Designing a minibinder against an HPr family phosphocarrier protein

The target is an HPr family phosphocarrier protein from Lachnospiraceae, or possibly one domain of it. Its binding site is mostly helical, with exposed nonpolar side chains lying among serines, glutamines and a few basic residues.

Target sequence: MERFYHKIQSGVGLHARPASMLVQQTQKYDSRISIEYGSKFVNAKSIMSVFSLAAGQGAEICIVIEGNDEKKAAEELKEFCHKNI

Starting binder, 94 residues long: GDEEIMRELIEAIIEAAKKGASLDRKLRAALKKFDEKAKSAESKKRAVEEFLKRVEEELEESEDKRMLKLILRLVLKEYEKEVEEERRRREEEQ

In silico complex, binder last:
């Protein structure tokens, strides 16, 4: 299991465009990927679930990754989040 | 019915896109409404398929068109899974 935190830097938060980019990225990996935010815990590979987070600018989310490619996924998702959200 | 409601939401977003208006909240609200109002996963799937067709045919190439296509393809993939699950459940109950 890999876990990392990310603080959303986008001025609009995790809106439709950044959310869809994140979902598209997570679907590249075989691992199960989830987002924790407050009391919410959602499938990061589901665009409808990610929309339900309503994570704004400055929100700190936790990405949770579990599977055979979890280390690769964590490394690449950390860079992706830093660069894009 | 739910198909008419979903078609009206599709129309509103297509028109907003043609005018260069912001799509983000309208799209998220429409997709939430599809999910809440549809009587079946098949109905939602048909609505998203129609939406994709109209985006492809009626919108000029733009960042907004690319975003809409991406989001709608992701949503369609989810609804396709729901259709399959509903079909399997119906078969098991028989």
């Amino acid at each position: 299991m890999e876990r990392f935190y990310h603080k959303i830097q986008s001025g609009v938060g995790l809106h439709a465009r950044p959310a869809s980019m994140l979902v598209q990225q997570t679907q590249k990996y075989d691992s199960r990927i989830s987002i924790e935010y407050g009391s919410k815990f959602v499938n990061a590979k589901s665009i409808m679930s990610v929309f339900s987070l309503a994570a704004g600018q400055g929100a700190e989310i936790c990405i949770v990754i579990e599977g055979n490619d979890e280390k690769k996924a964590a490394e690449e998702l950390k860079e992706f989040c830093h660069k894009n959200i | 019915g739910d198909e008419e409601i979903m078609r009206e939401l599709i129309e509103a977003i297509i028109e907003a896109a043609k005018k260069g208006a912001s799509l983000d909240r309208k799209l998220r609200a429409a997709l939430k409404k599809f999910d809440e109002k549809a009587k079946s996963a098949e109905s939602k799937k048909r609505a998203v398929e129609e939406f994709l067709k109209r985006v492809e045919e009626e919108l000029e190439e733009s960042e907004d068109k690319r975003m809409l296509k991406l989001i709608l393809r992701l949503v369609l993939k989810e609804y396709e899974k729901e259709v399959e699950e509903e079909r399997r459940r119906r078969e098991e109950e028989q």

The binder meets the site with helices 2 and 4. Its Leu31, Ile71 and Leu74 cover a largely nonpolar patch that includes target Ile47, Met48 and Phe51, while its Asp24, Glu63, Lys77 and Glu78 make polar contacts. Every edit is made to the binder, and each design is compared with the baseline, the best design so far. All structures and effects of edits are inferred from computer predictions, not measured.

What is the verdict on changing aspartate 24 to glutamate?

Prediction: Detrimental. On helix 2, Asp24 rests against target His15 and Ala16 and hydrogen bonds to the Ala16 backbone. Glutamate keeps these contacts, but binder Arg28 leaves target Phe51 while binder Val75 reaches target Met48. The extra carbon may shift how the helix sits.

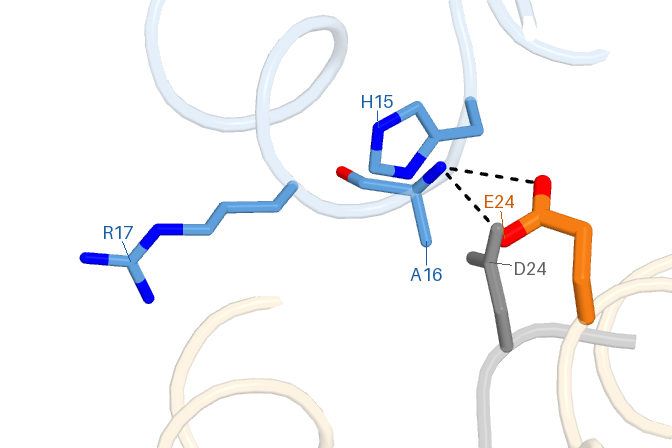
Aspartate 24 to glutamate, with the old side chain gray, the new one orange, and target His15, Ala16 and Arg17 blue. The close-ups each come from a single predicted structure, whose polar contacts are dashed; the discussion ignores those that don't recur across predictions.

Does the design with lysine 32 to methionine and isoleucine 71 to aspartate retain less affinity than the baseline?

Prediction: Yes, far less is expected, and the binder cannot be placed reliably. Lys32 on helix 2 only grazes target Met48, whereas Ile71 on helix 4 lies against target Ala16, Ser20 and Phe51. Burying a charge there is the likelier problem, though the edits are not tested separately.

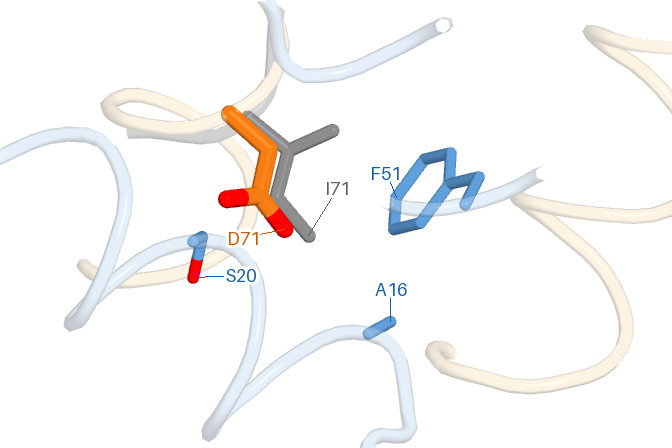
Isoleucine 71 to aspartate, overlaid on the baseline pose, near target Ala16, Ser20 and Phe51.

If built, would a design with aspartate 24 to phenylalanine and methionine 67 to valine beat the baseline?

Prediction: Probably not; it would fall short. Phe24 still touches target His15 and Ala16 but loses the backbone hydrogen bond. On helix 4, Val67 keeps methionine's contact with target Arg17 and adds Ala16. Binder Asp35 and Val75 reach target Met48, while binder Ile71 leaves target Ser20. The lost bond may outweigh the added packing, but either edit could be responsible.

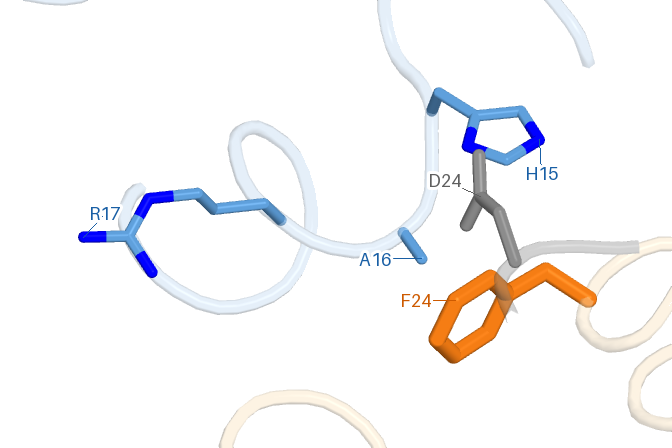
Aspartate 24 to phenylalanine, beside target His15, Ala16 and Arg17.

Is changing lysine 32 to histidine and glutamate 63 to methionine harmful or helpful to the complex?

Prediction: Harmful. Histidine, like lysine, hardly reaches target Met48. On helix 4, uncharged methionine gives up the salt bridge between Glu63 and target Arg17. That loss plausibly matters more than a new contact between binder Asp35 and target Met48, although His32 may share the blame.

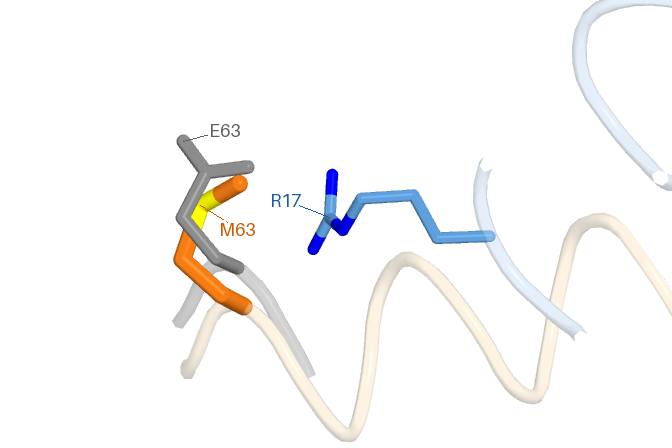
Glutamate 63 to methionine, beside target Arg17.

What is the verdict on aspartate 24 to glutamine?

Prediction: Detrimental. Glutamine keeps the bond to the target's Ala16 backbone and adds one to His15, but stops packing against Ala16. Binder Asp35 and Val75 gain target Met48, and binder Leu74 gains target Gln24. These contacts do not explain the decline; losing the negative charge near target Arg17 might.

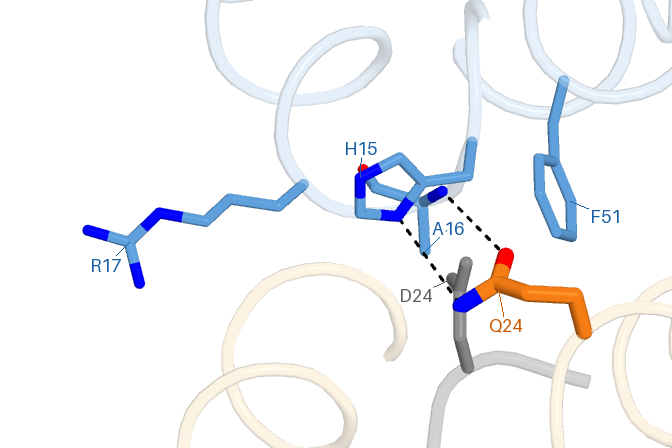
Aspartate 24 to glutamine, with target His15, Ala16, Arg17 and Phe51.

Does changing glutamate 78 to leucine leave less affinity than the baseline has?

Prediction: Yes, much less is expected, and no dependable binding pose emerges. Glu78 on helix 4 hydrogen bonds to target Ser46 and the backbone of Ile47 and Met48. These residues lie at the start of a helix, where exposed backbone NH groups typically welcome a carboxylate. Leucine's side chain cannot accept such bonds.

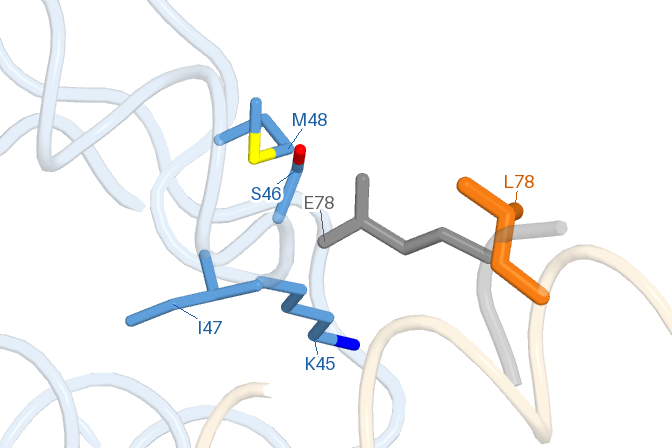
Glutamate 78 to leucine, facing target Lys45, Ser46, Ile47 and Met48.

Assuming a design with glutamate 78 to tyrosine were built, would it outdo the baseline?

Prediction: Probably not; it would fall far short, with its placement on the target uncertain. Tyrosine can hydrogen bond, but its bulky, neutral ring seems a poor substitute for a carboxylate shared among target Ser46, Ile47 and Met48.

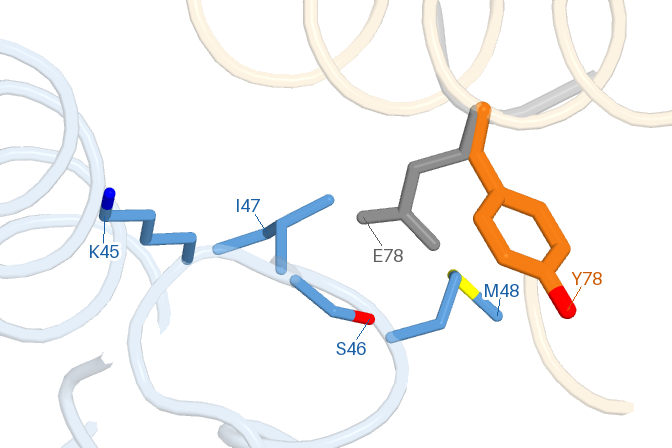
Glutamate 78 to tyrosine, overlaid on the baseline pose, near target Lys45 through Met48.

Is changing arginine 28 to asparagine and glutamate 78 to lysine harmful or helpful?

Prediction: Very harmful, leaving no trustworthy model of the complex. Arg28 on helix 2 lies against target Phe51, which the shorter asparagine may not reach. Lysine reverses the charge facing the target's Ile47 and Met48 backbone. Given the earlier edits at binder position 78, that alone could suffice, but this pair does not prove it.

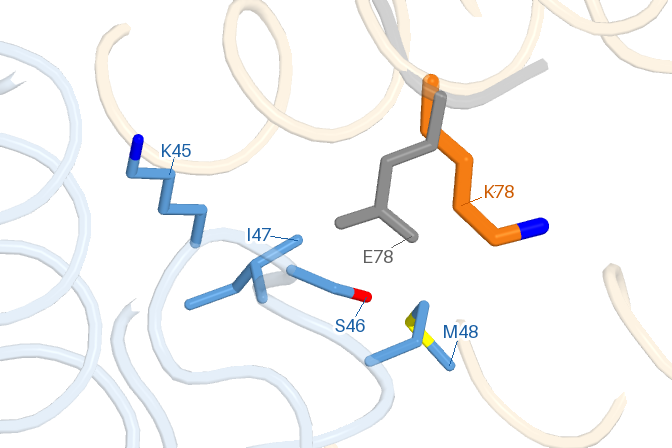
Glutamate 78 to lysine, facing target Lys45 through Met48.

What is the verdict on lysine 32 to leucine together with glutamate 78 to aspartate?

Prediction: Beneficial, and both edits enter the baseline. Where lysine only skims target Met48, Leu32 settles against target Phe51. Asp78 keeps glutamate's hydrogen bonds on a shorter side chain. Binder Asp24 gains a bond to the target's Arg17 backbone, and binder Arg25 and Arg28 meet target His15, although binder Glu63 loses its salt bridge. New nonpolar packing and a closer anchor may both help; neither edit can be credited alone.

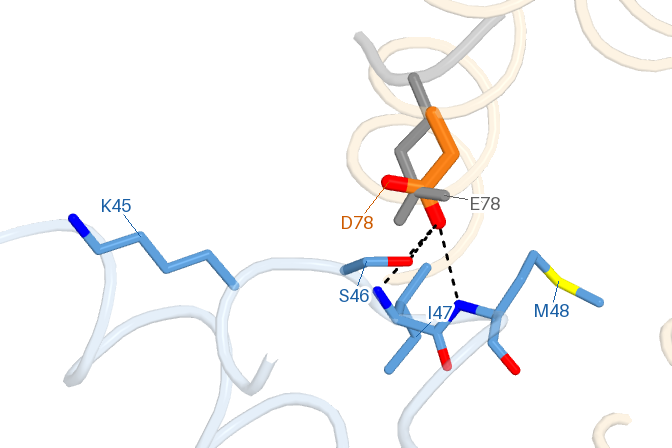
Glutamate 78 to aspartate, facing target Lys45 through Met48.

On this baseline, does aspartate 24 to glutamate leave the binder with less affinity?

Prediction: No, the computed affinity is about the same. Glutamate keeps the bond to the target's Arg17 backbone, adds a salt bridge to that residue and hydrogen bonds to target His15. However, binder Arg25 and Arg28 lose their contacts with that histidine, perhaps cancelling the gains. Asp24 stays. The same edit hurts the starting design, so its effect depends on its surroundings.

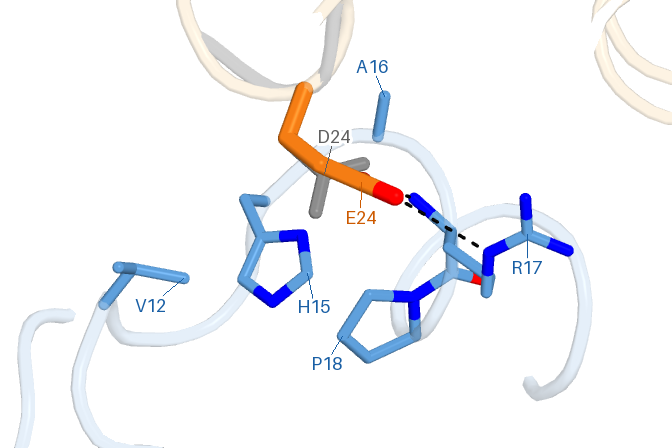
Aspartate 24 to glutamate, among target Val12, His15, Ala16, Arg17 and Pro18.

Would a design with arginine 25 to serine, once built, beat the baseline?

Prediction: Probably not; they would be about even, so Arg25 stays. Arginine reaches from helix 2 to target His15, whereas serine scarcely does, and binder Arg28 loses its contact there too. This packing appears to contribute little.

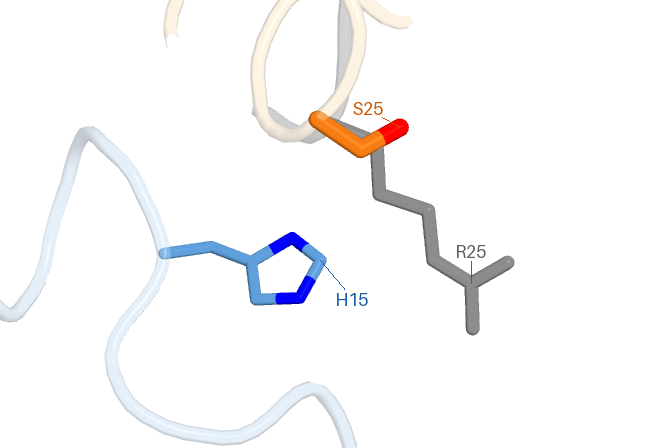
Arginine 25 to serine, beside target His15.

Is glutamate 11 to aspartate harmful or helpful to the complex?

Prediction: Neither; it is roughly neutral and is not kept. The position lies on helix 1, where neither side chain makes lasting contact with the target. Shortening it while preserving the charge presumably leaves the interface undisturbed.

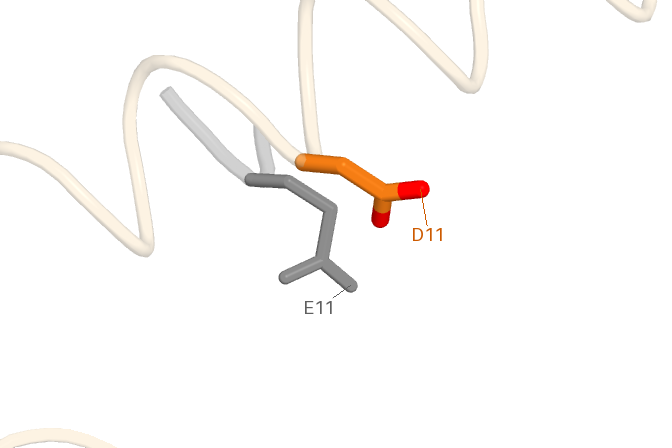
Glutamate 11 to aspartate, with no target residue close enough to draw.

What is the verdict on leucine 31 to valine with leucine 32 to methionine?

Prediction: Detrimental. On helix 2, Val31 keeps leucine's contact with target Met48 and adds Phe51, while Met32 keeps target Phe51 and adds Ser52. Binder Arg28 trades target His15 for Ala54. The contacts give no clear reason for the decline. Valine's weaker preference for helices or methionine's flexibility could contribute.

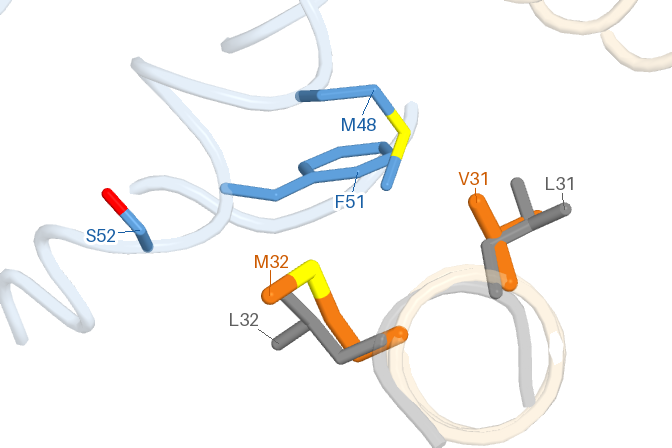
Leucine 31 to valine and leucine 32 to methionine, near target Met48, Phe51 and Ser52.

Does the design with methionine 67 to leucine retain less affinity than the baseline?

Prediction: No, it is expected to retain about as much, and Met67 stays. Leucine lies against target Arg17 just as methionine does, so one nonpolar side chain seems to stand in for the other. Binder Arg28 loses target His15 at no evident cost.

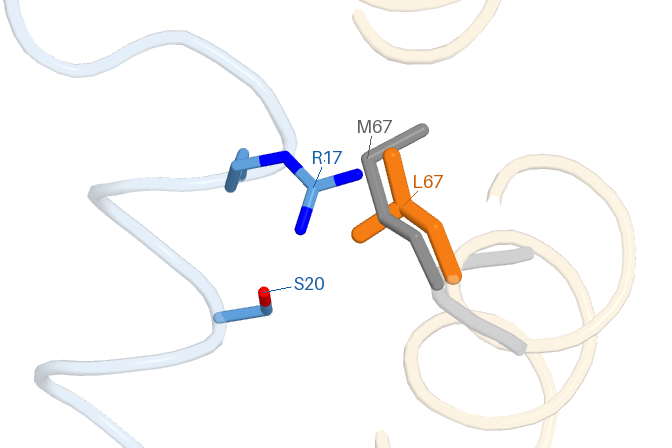
Methionine 67 to leucine, beside target Arg17 and Ser20.

If a design with methionine 67 to phenylalanine were built, would it surpass the baseline?

Prediction: Probably not; the two would be roughly level, so the baseline stands. The ring keeps the contact with target Arg17 and extends to Ala16, while binder Arg28 again leaves target His15. This position appears to tolerate extra bulk without rewarding it.

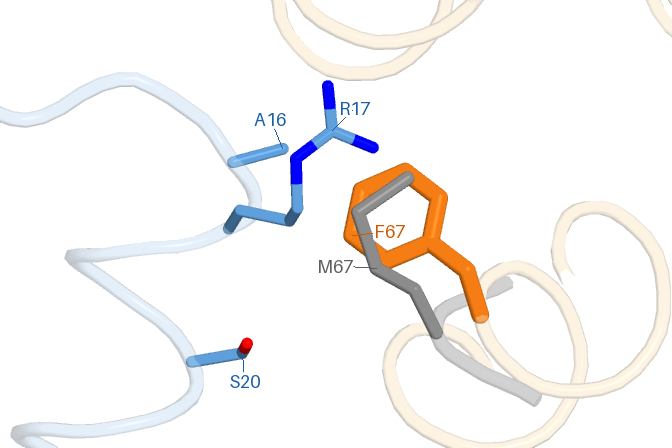
Methionine 67 to phenylalanine, beside target Ala16, Arg17 and Ser20.

Is leucine 32 to tryptophan harmful or helpful?

Prediction: Harmful. Leucine sits against target Phe51, but tryptophan meets target Ser52 instead. The large ring may not fit in leucine's place, exchanging a well-matched nonpolar partner for a small polar one.

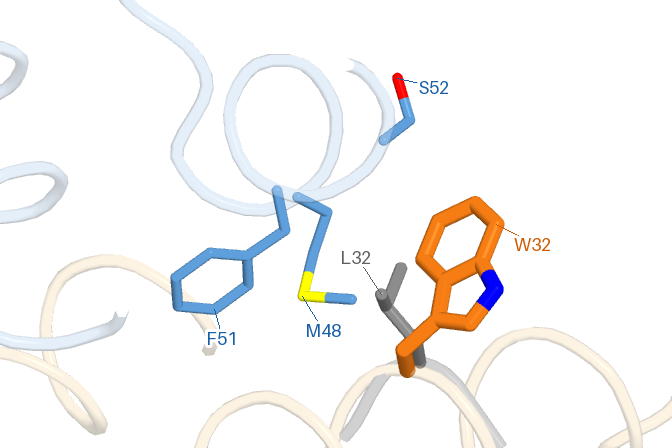
Leucine 32 to tryptophan, near target Met48, Phe51 and Ser52.

What is the verdict on isoleucine 71 to threonine?

Prediction: Beneficial, and the edit joins the baseline. Isoleucine presses against target Ala16, Ser20 and Phe51; threonine keeps the Phe51 contact and hydrogen bonds to Ser20. Binder Met67 now reaches target Ala16, and binder Glu63 recovers its salt bridge with target Arg17. Threonine's methyl and hydroxyl groups probably suit this mixed surface, supplying a polar partner without the charge that aspartate brings.

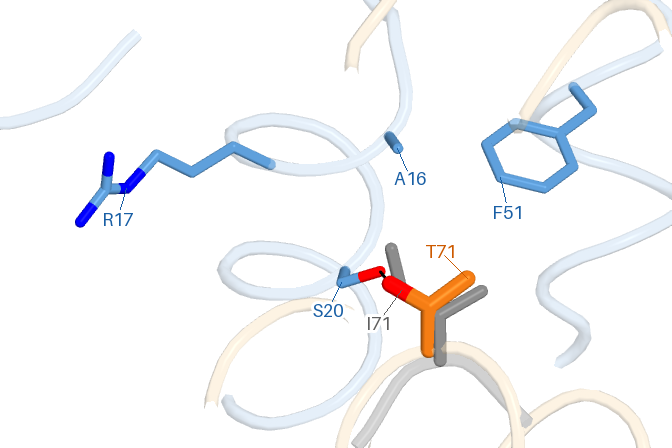
Isoleucine 71 to threonine, among target Ala16, Arg17, Ser20 and Phe51.

Does the design with leucine 70 to glutamine and aspartate 78 to leucine retain less affinity than the baseline?

Prediction: Yes, the modelled affinity is far lower, and the binder's position becomes unclear. Leu70 on helix 4 covers target Ser20 and Gln24, while Asp78 bonds to target Ser46 and the Ile47 and Met48 backbone. Losing the carboxylate is the likely main cause, since leucine at 78 is very damaging by itself in the starting design, but Gln70 may add to it.

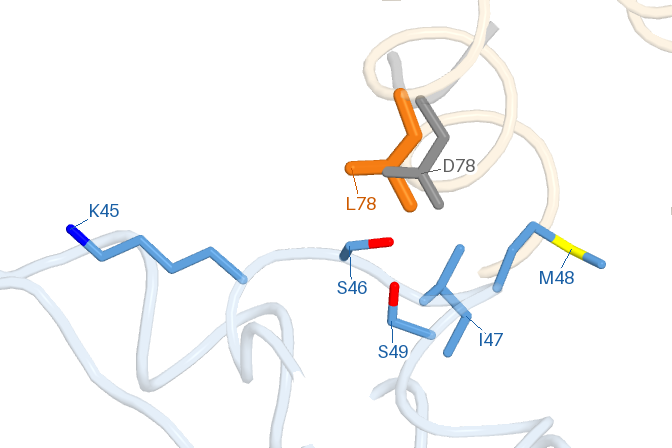
Aspartate 78 to leucine, overlaid on the baseline pose, near target Lys45 through Ser49.

The best design overall carries lysine 32 to leucine, isoleucine 71 to threonine and glutamate 78 to aspartate. It is predicted to bind far better than the starting design, with a confidently modelled interface.

Final sequence: GDEEIMRELIEAIIEAAKKGASLDRKLRAALLKFDEKAKSAESKKRAVEEFLKRVEEELEESEDKRMLKLTLRLVLKDYEKEVEEERRRREEEQ

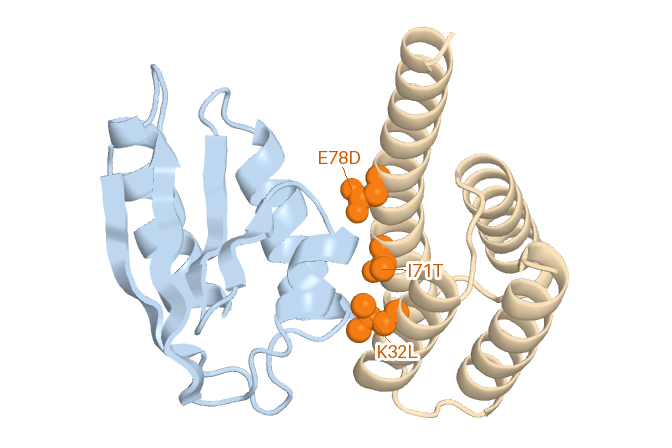
The final complex, with the target pale blue, the binder pale orange and the side chains that differ from the start as orange spheres.

The predictions favor, above all, a carboxylate at binder position 78, facing target Ser46 and the backbone of Ile47 and Met48. Aspartate and glutamate both serve, and every design with leucine, tyrosine or lysine there fares far worse. Beside this anchor, the favored design covers target Met48 and Phe51 with leucines at 31 and 32, and places a small, neutral threonine at 71 to bond with target Ser20. Binder Leu70 and Leu74 extend the packing, though neither is tested alone.

Near target His15, Ala16 and Arg17, nothing tried improves on aspartate at binder position 24. Binder Glu63 offers a salt bridge, and position 67 accepts methionine, leucine or phenylalanine. The predictions discourage a neutral replacement at 24 and tryptophan at 32 and, less certainly because the edits come in pairs, a charge at 71, valine at 31 or loss of the acid at 63. Added contacts alone do not make a better design here; what the predictions reward appears to be a match in size and chemistry to each part of the site.